Substitutions in a nanobody designed against a Prochlorococcus thioredoxin family protein

Target, a thioredoxin family protein from Prochlorococcus: MNSEVLILYSRKGCCLCQTLEKKLSRICLDNLNPSIELTIVDIDSKTVSLDIQMKYTNEVPVIVLDSTRLLKKIELPRVSPRLKEDMLLSWIQKNLNILYKKV

Starting nanobody, numbered sequentially along the chain: QVQLQESGGGLVQPGGSLRLSCAASGFTFSDASMRWYRQAPGEEREFVAFINPDGGTTNYADSVKGRFTISRDNGKNTLYLQMNSLKPEDTAVYFCVATWLYEDPSWGQGTQVTVSS

A model of the two together, with the target as the first chain:
Amino acid sequence: MNSEVLILYSRKGCCLCQTLEKKLSRICLDNLNPSIELTIVDIDSKTVSLDIQMKYTNEVPVIVLDSTRLLKKIELPRVSPRLKEDMLLSWIQKNLNILYKKV
Amino acid sequence: QVQLQESGGGLVQPGGSLRLSCAASGFTFSDASMRWYRQAPGEEREFVAFINPDGGTTNYADSVKGRFTISRDNGKNTLYLQMNSLKPEDTAVYFCVATWLYEDPSWGQGTQVTVSS
């Protein structure tokens, strides 16, 4: 059952966001434990509240875990622009492990 | 301040359908991820369905996939669960749940669904 969601808050014209989106599309998220579904949210979309836009306008890209297991929404640390694609999956896994352990 | 109120539960025969509603107030509904949970007598609460804030992403427990449909109307601040092909195993109190960044989850009071011949 894939009930865990990662949200990537992103913005059009953000080079770091576009780079991270490409890296995420190339890695196999099904190899994570638990497996997760990725959802990308454009923070400038009309469906995003002003509060969220103001919070992230200078912070994107931001990854948030929307967890059914924890029943919480929790930010992951900001992604280093130097994080290579082949280390991205393990970096996500480490941060998920930390978040699930704190519950 | 935050209020979630479920409705639409009842007694239905196996194979029947029900539509649950969850009316929300006291918060920005369109920012919240919404879920349905259920709890049968003597059991722990069980995840049923998830919908993200804009409605573009949904997920379901394996036991209800293909039979239940979660939806939301952000203009009416209402979450829905369409339950088709109901089975006795679906008998439970159904709760809607809202989550936001940095907030503890908010739960409704629940609505009873009973599937019995």

All structures and binding outcomes described here were computed, and no affinity measurement supports them.

The first candidate, T57->L in CDR2 of the nanobody, was expected to be a stronger binder than the starting design. T57 had hydrogen-bonded to target T39, whereas leucine lay against V5 and E37 on the target's strands. Binder D54 also lost contact with target T47. Nonpolar contact with this surface was apparently worth more than the hydrogen bond. The candidate became the template, the best design so far and the basis for further substitutions.

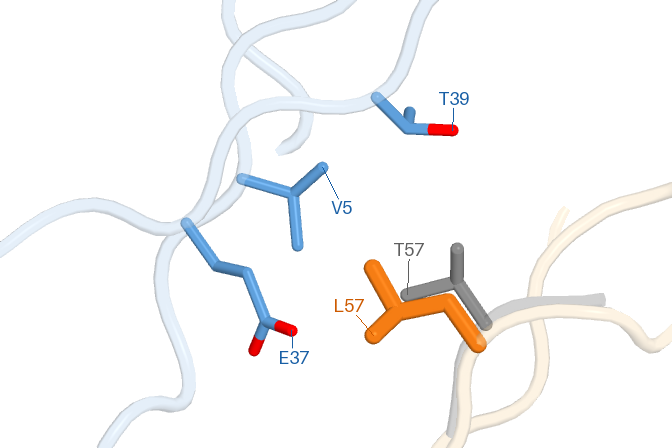
T57->L beside target V5, E37 and T39, with the old side chain in gray, the new one in orange and target residues in blue. These views use one predicted model apiece and draw its polar contacts as dashes; the discussion ignores those that don't recur across predictions.

F50->N, also in CDR2, was predicted to be severely damaging. The phenylalanine had rested on target V5 and D66, and with asparagine in its place the nanobody could not be positioned reliably. A small polar amide is probably a poor substitute for an aromatic ring covering a valine. The template kept F50.

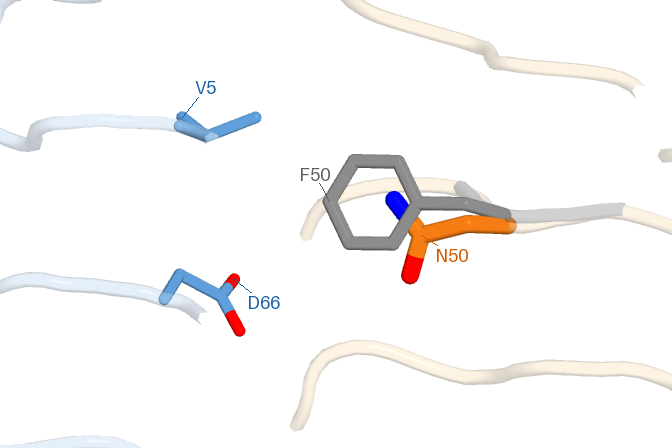
F50->N overlaid on the template's pose, near target V5 and D66.

With P105->F in CDR3, the nanobody was far less likely to bind, by the model. P105 had been one of several binder residues gathered around target L71. No dependable complex was obtained for the candidate, which was dropped. The large ring may have crowded this cluster or altered the shape of the loop.

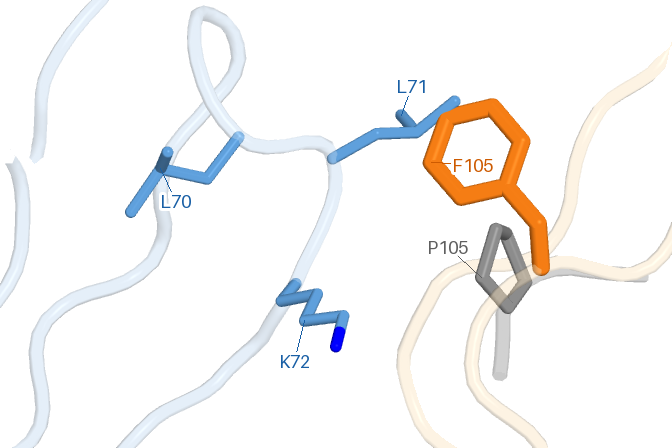
P105->F overlaid on the template's pose, near target L70, L71 and K72.

P105->V was predicted to be tolerated, with essentially no change. Valine maintained the contact with target L71, although binder V97 lost its own contact with that residue. A compact nonpolar side chain seemed sufficient, even without the backbone constraint of proline. With nothing gained, the template retained P105.

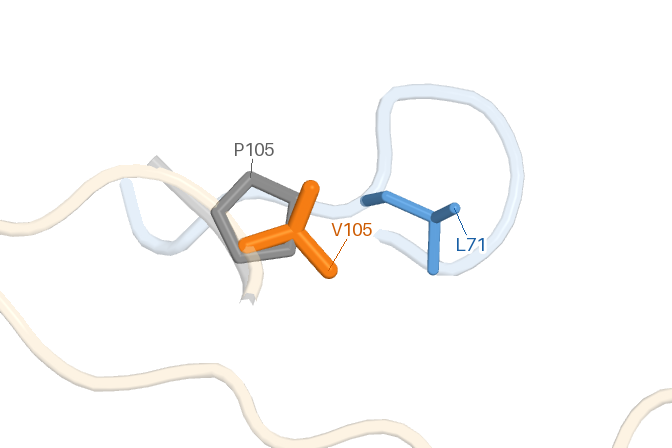
P105->V next to target L71.

The double substitution R35->K/P105->L was expected to give a much weaker binder. R35, in CDR1, had formed a salt bridge with target D66 and a hydrogen bond with T68, while also lying against T68 and L71. P105 had contacted L71 as well. The candidate had no well-defined binding mode, and this comparison alone could not divide the loss between the substitutions. Neither was kept.

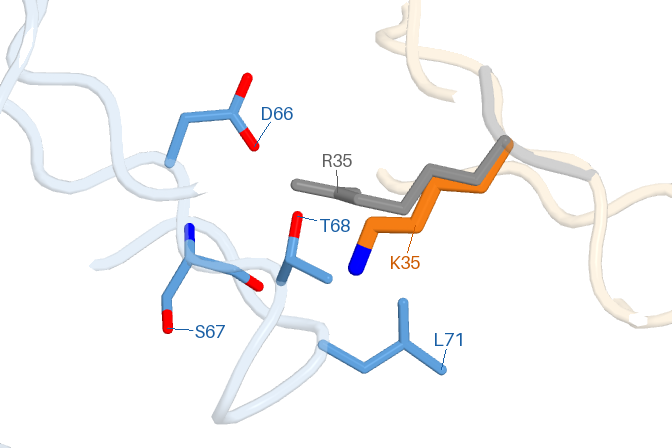
R35->K from the double substitution, overlaid on the template's pose near target D66, S67, T68 and L71.

P53->D in CDR2 was predicted to be advantageous. Proline had only grazed target K73, but aspartate formed a salt bridge with it. The new charge pair seemed to outweigh several costs: D53 lay near the like charge of target D66, binder S33 lost its hydrogen bond to K73, and binder Y37 lost one to the backbone of T68. The template now carried T57->L/P53->D.

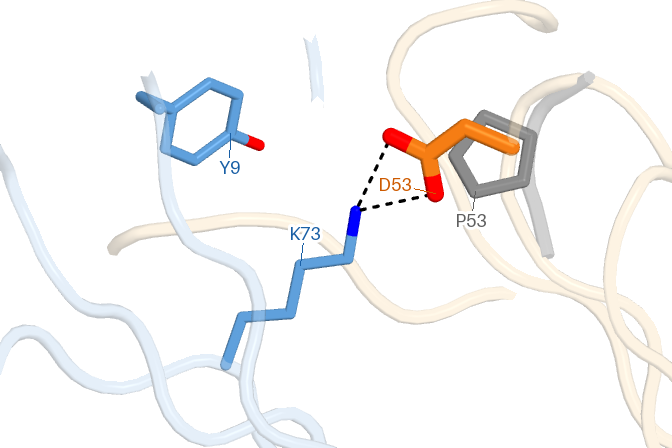
P53->D with target Y9 and K73.

The model made binding much less likely for A32->W in CDR1. Alanine had made only marginal contact with target K73, and the tryptophan candidate yielded no trustworthy pose. So large a side chain may not have fitted within the loop or against the target, which suggested that a light contact need not mean spare room. A32 was retained.

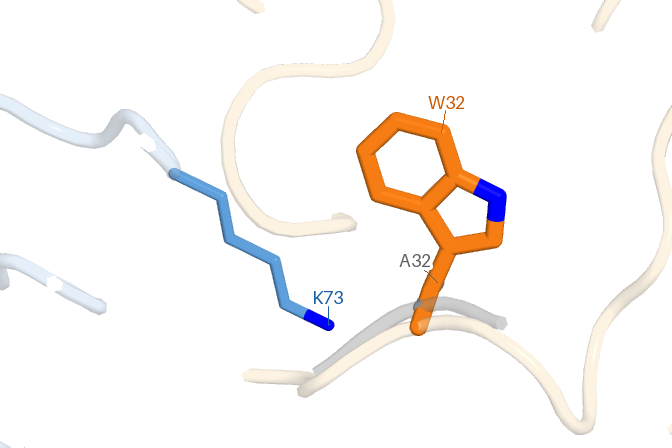
A32->W overlaid on the template's pose, near target K73.

N52->Q/N59->D, both in CDR2, was expected to be a weaker binder than the template. Q52 hydrogen-bonded to target T39, which N52 had scarcely reached. At position 59, a hydrogen bond to the backbone of target N2 gave way to one with the backbone of S3, along with side-chain contact there. These plausible interactions did not explain the decline, and neither substitution could be singled out. Both were discarded.

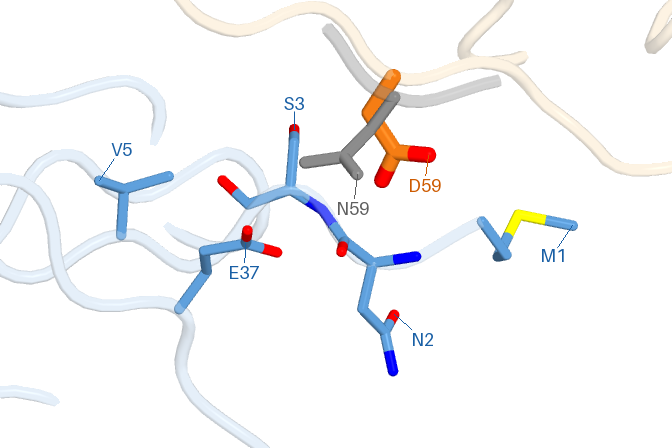
N59->D from the double substitution, with target M1, N2, S3, V5 and E37.

N52->I alone was predicted to be damaging. Like asparagine, isoleucine only brushed target T39, and it came marginally close to D66. Its neighbors shifted: binder D53 gained a hydrogen bond to target Y9 and moved away from D66, while binder D54 and L57 reached T47 and T39, respectively. Binder D31, however, lost its backbone hydrogen bond to target K73. That loss may have mattered, but the mixed changes offered no clear cause. N52 stayed.

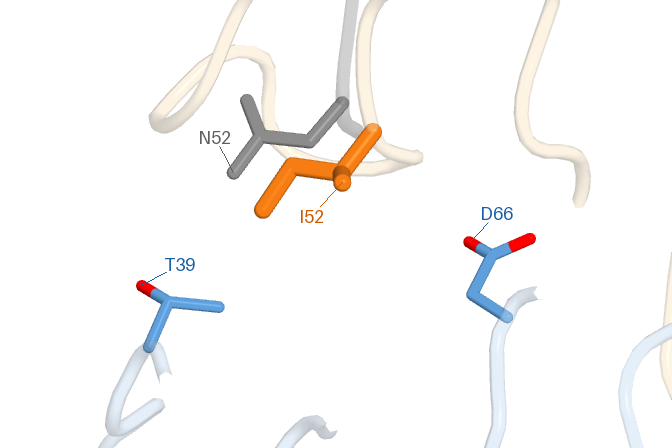
N52->I near target T39 and D66.

Y102->N in CDR3 left the nanobody about as likely to bind, by the model. Tyrosine had lain against target K55 and hydrogen-bonded to both K55 and E75. With asparagine, these contacts were replaced by a hydrogen bond between the main chains of residue 102 and target K73. The ring therefore appeared dispensable, perhaps because the backbone interaction compensated. The template was unchanged.

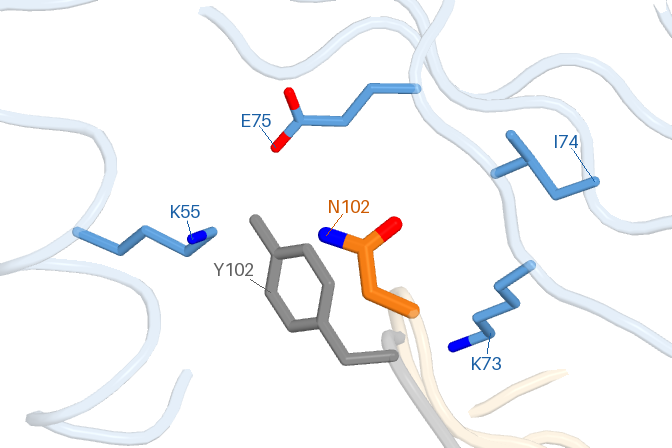
Y102->N with target K55, K73, I74 and E75.

R35->L/Y102->S was expected to be a far weaker binder, and its placement on the target was uncertain. Leucine could supply neither the salt bridge from R35 to target D66 nor the hydrogen bond to T68, and serine removed the ring that had reached K55 and E75. Since position 102 had accepted asparagine, the loss of arginine was the likelier cause, although serine was not tested alone. The pair was rejected.

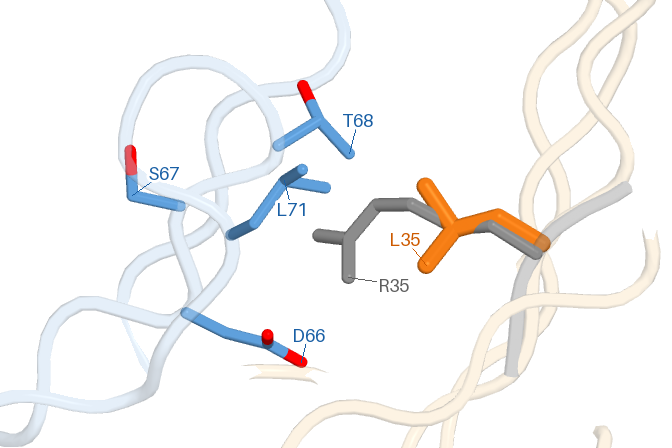
R35->L from the double substitution, with target D66, S67, T68 and L71.

For L101->Q in CDR3, the prediction was a weaker binder. Leucine had nestled among target K55, V64 and K73. Glutamine kept contact with V64 and K73, lay against Y56, and hydrogen-bonded to Y9, K55 and Y56. The site, lined by valine, tyrosine rings and the aliphatic parts of lysines, seemed to prefer a hydrophobic occupant; the new bonds may not have repaid the cost of removing water from an amide. L101 was kept.

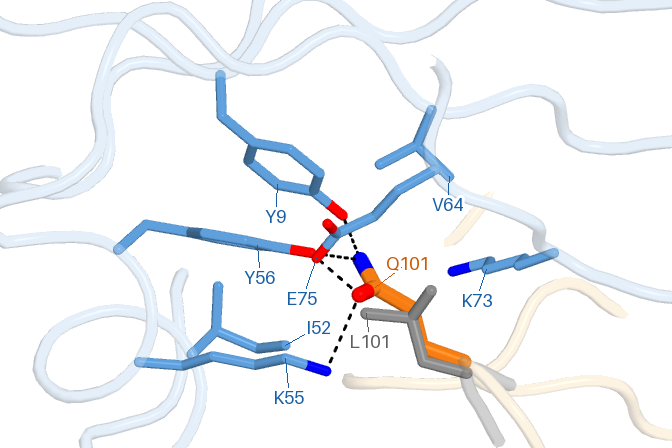
L101->Q among target Y9, I52, K55, Y56, V64, K73 and E75.

R35->K on its own was predicted to be highly damaging. Although the positive charge was preserved, no reliable complex emerged. Arginine's longer reach and flat guanidinium group probably allowed it to engage target D66 and T68 together in a way that lysine could not. This substitution could thus have been enough to explain the earlier result with R35->K/P105->L. The template retained R35.

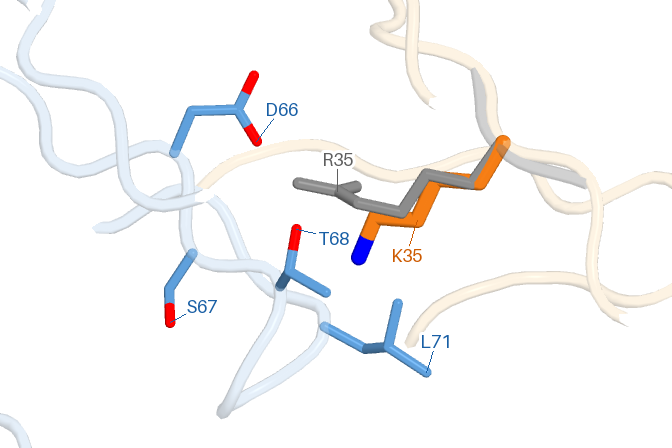
R35->K alone, overlaid on the template's pose near target D66, S67, T68 and L71.

By the model, N52->G/P105->K was far less likely to bind, and it did not settle into a credible pose. N52 had sat at the fringe of target T39, and P105 against L71. Glycine may have loosened CDR2, or lysine may have brought a long, charged side chain into the nonpolar cluster around L71. The two effects could not be separated, and neither substitution was carried forward.

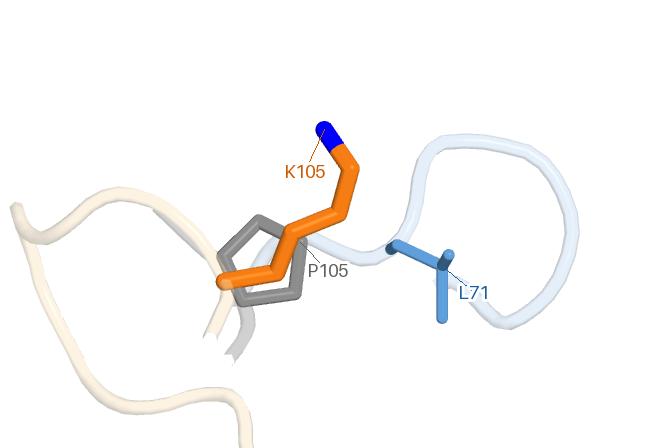
P105->K from the double substitution, near target L71.

D31->S in CDR1 was expected to weaken binding greatly. Aspartate had hydrogen-bonded to target S49, touched I52 and formed a backbone hydrogen bond to K73. Serine kept only the I52 contact, and binder L101 lost contact with target V64. CDR2 shifted much as it had with N52->I, with binder D53 leaving D66 and bonding to Y9, and D54 and L57 reaching T47 and T39. These gains evidently did not compensate, suggesting that D31 helped to seat the surrounding loops. It was retained.

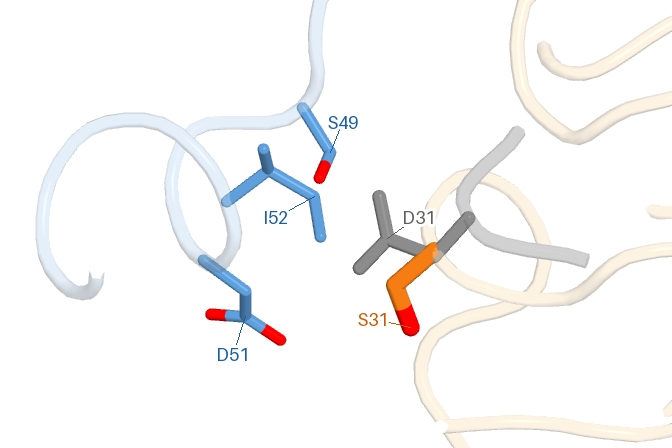
D31->S with target S49, D51 and I52.

T28->I/T99->S was predicted to be tolerated, without a net gain. In CDR1, I28 lay against target D51, whereas threonine had only skimmed S49. In CDR3, S99 exchanged nonpolar contact with target L71 for a hydrogen bond to its backbone. Binder N59 lost its hydrogen bond to the backbone of N2. The substitutions may have been individually neutral or may have offset each other, and the template stayed as it was.

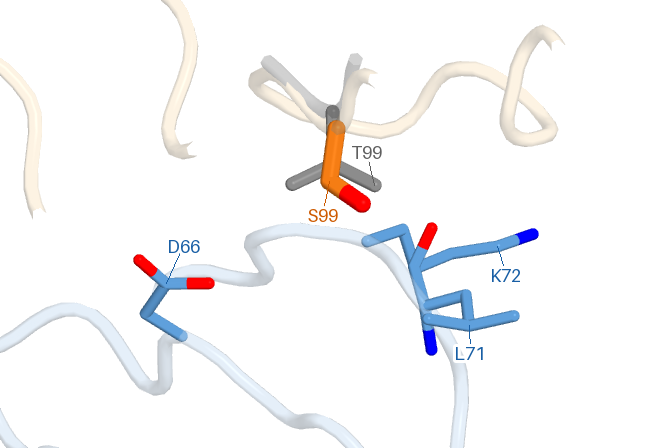
T99->S from the double substitution, with target D66, L71 and K72.

P105->A made no appreciable difference to predicted binding. Alanine still touched target L71, as proline and valine had. Taken with the result for phenylalanine, this suggested that the position accepted small nonpolar residues but not a bulky ring. Proline remained in the template.

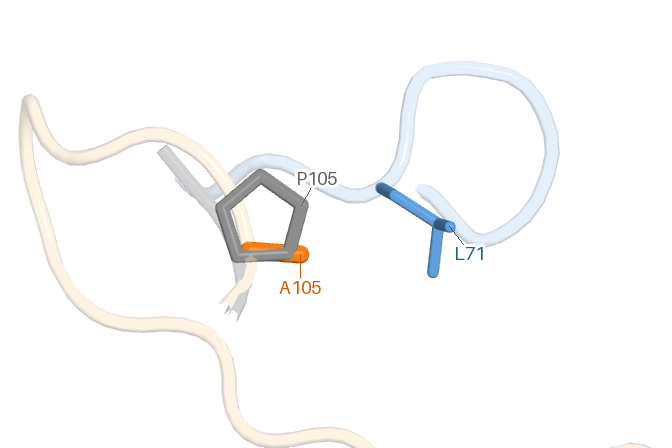
P105->A next to target L71.

The CDR3 pair T99->I/W100->E was expected to be a stronger binder. T99 had contacted target L71, and isoleucine extended that contact along the strand to K72 and K73. E100, like the tryptophan before it, lay only at the edge of K73. Binder R35 lost contact with L71, F50 with D66, and N59 its hydrogen bond to the backbone of N2. Broader nonpolar contact by I99 could explain the gain, as could the added negative charge near the target's lysines, but neither substitution was tested alone. Both were adopted.

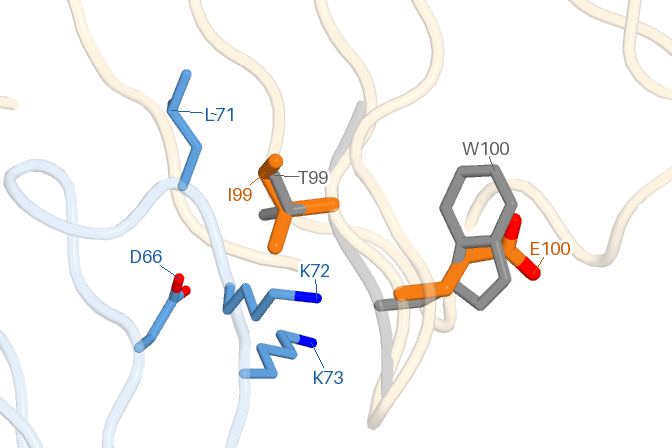
T99->I/W100->E with target D66, L71, K72 and K73.

The best design overall carried P53->D/T57->L/T99->I/W100->E. It was predicted to be a much stronger binder than the starting nanobody, with a confidently modelled interface.

Final nanobody: QVQLQESGGGLVQPGGSLRLSCAASGFTFSDASMRWYRQAPGEEREFVAFINDDGGLTNYADSVKGRFTISRDNGKNTLYLQMNSLKPEDTAVYFCVAIELYEDPSWGQGTQVTVSS

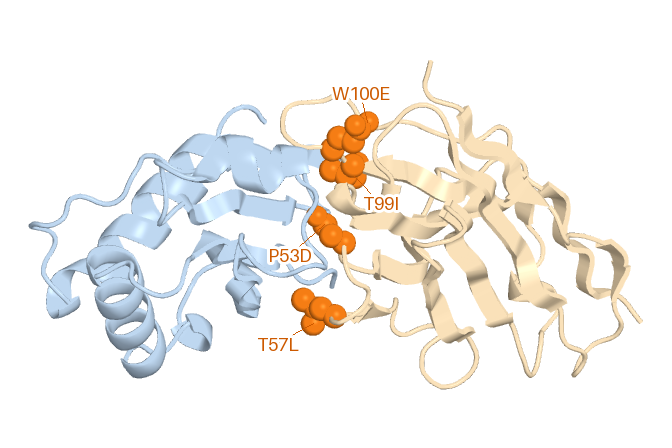
The final complex, with the target in pale blue, the nanobody in pale orange and side chains that differ from the start as orange spheres.

Overall, the predictions favored a binder that combined specific polar anchors with nonpolar cover of the target's strands. Binder position 35 called for arginine, engaging target D66 and T68, while binder S33 also hydrogen-bonded to D66. Aspartate was favored at position 31, beside target S49 and I52, and at position 53, paired with target K73, even though each sat near an acidic target residue. In the final model, binder D104 also formed a salt bridge with target K72, an interaction not tested by substitution.

Hydrophobic side chains were preferred at binder F50 and L57, over target V5, and at L101, among target K55, V64 and K73. Target L71 was surrounded by binder Y37, I99, P105 and W107, with isoleucine at 99 favored in combination with glutamate at 100. Position 105 accepted proline, valine or alanine, and position 102 tyrosine or asparagine. The predictions argued against bulky aromatics at 32 or 105, polar amides at 50 or 101, isoleucine at 52, serine at 31 and even lysine at 35. Additional hydrogen bonds did not by themselves signal better predicted binding.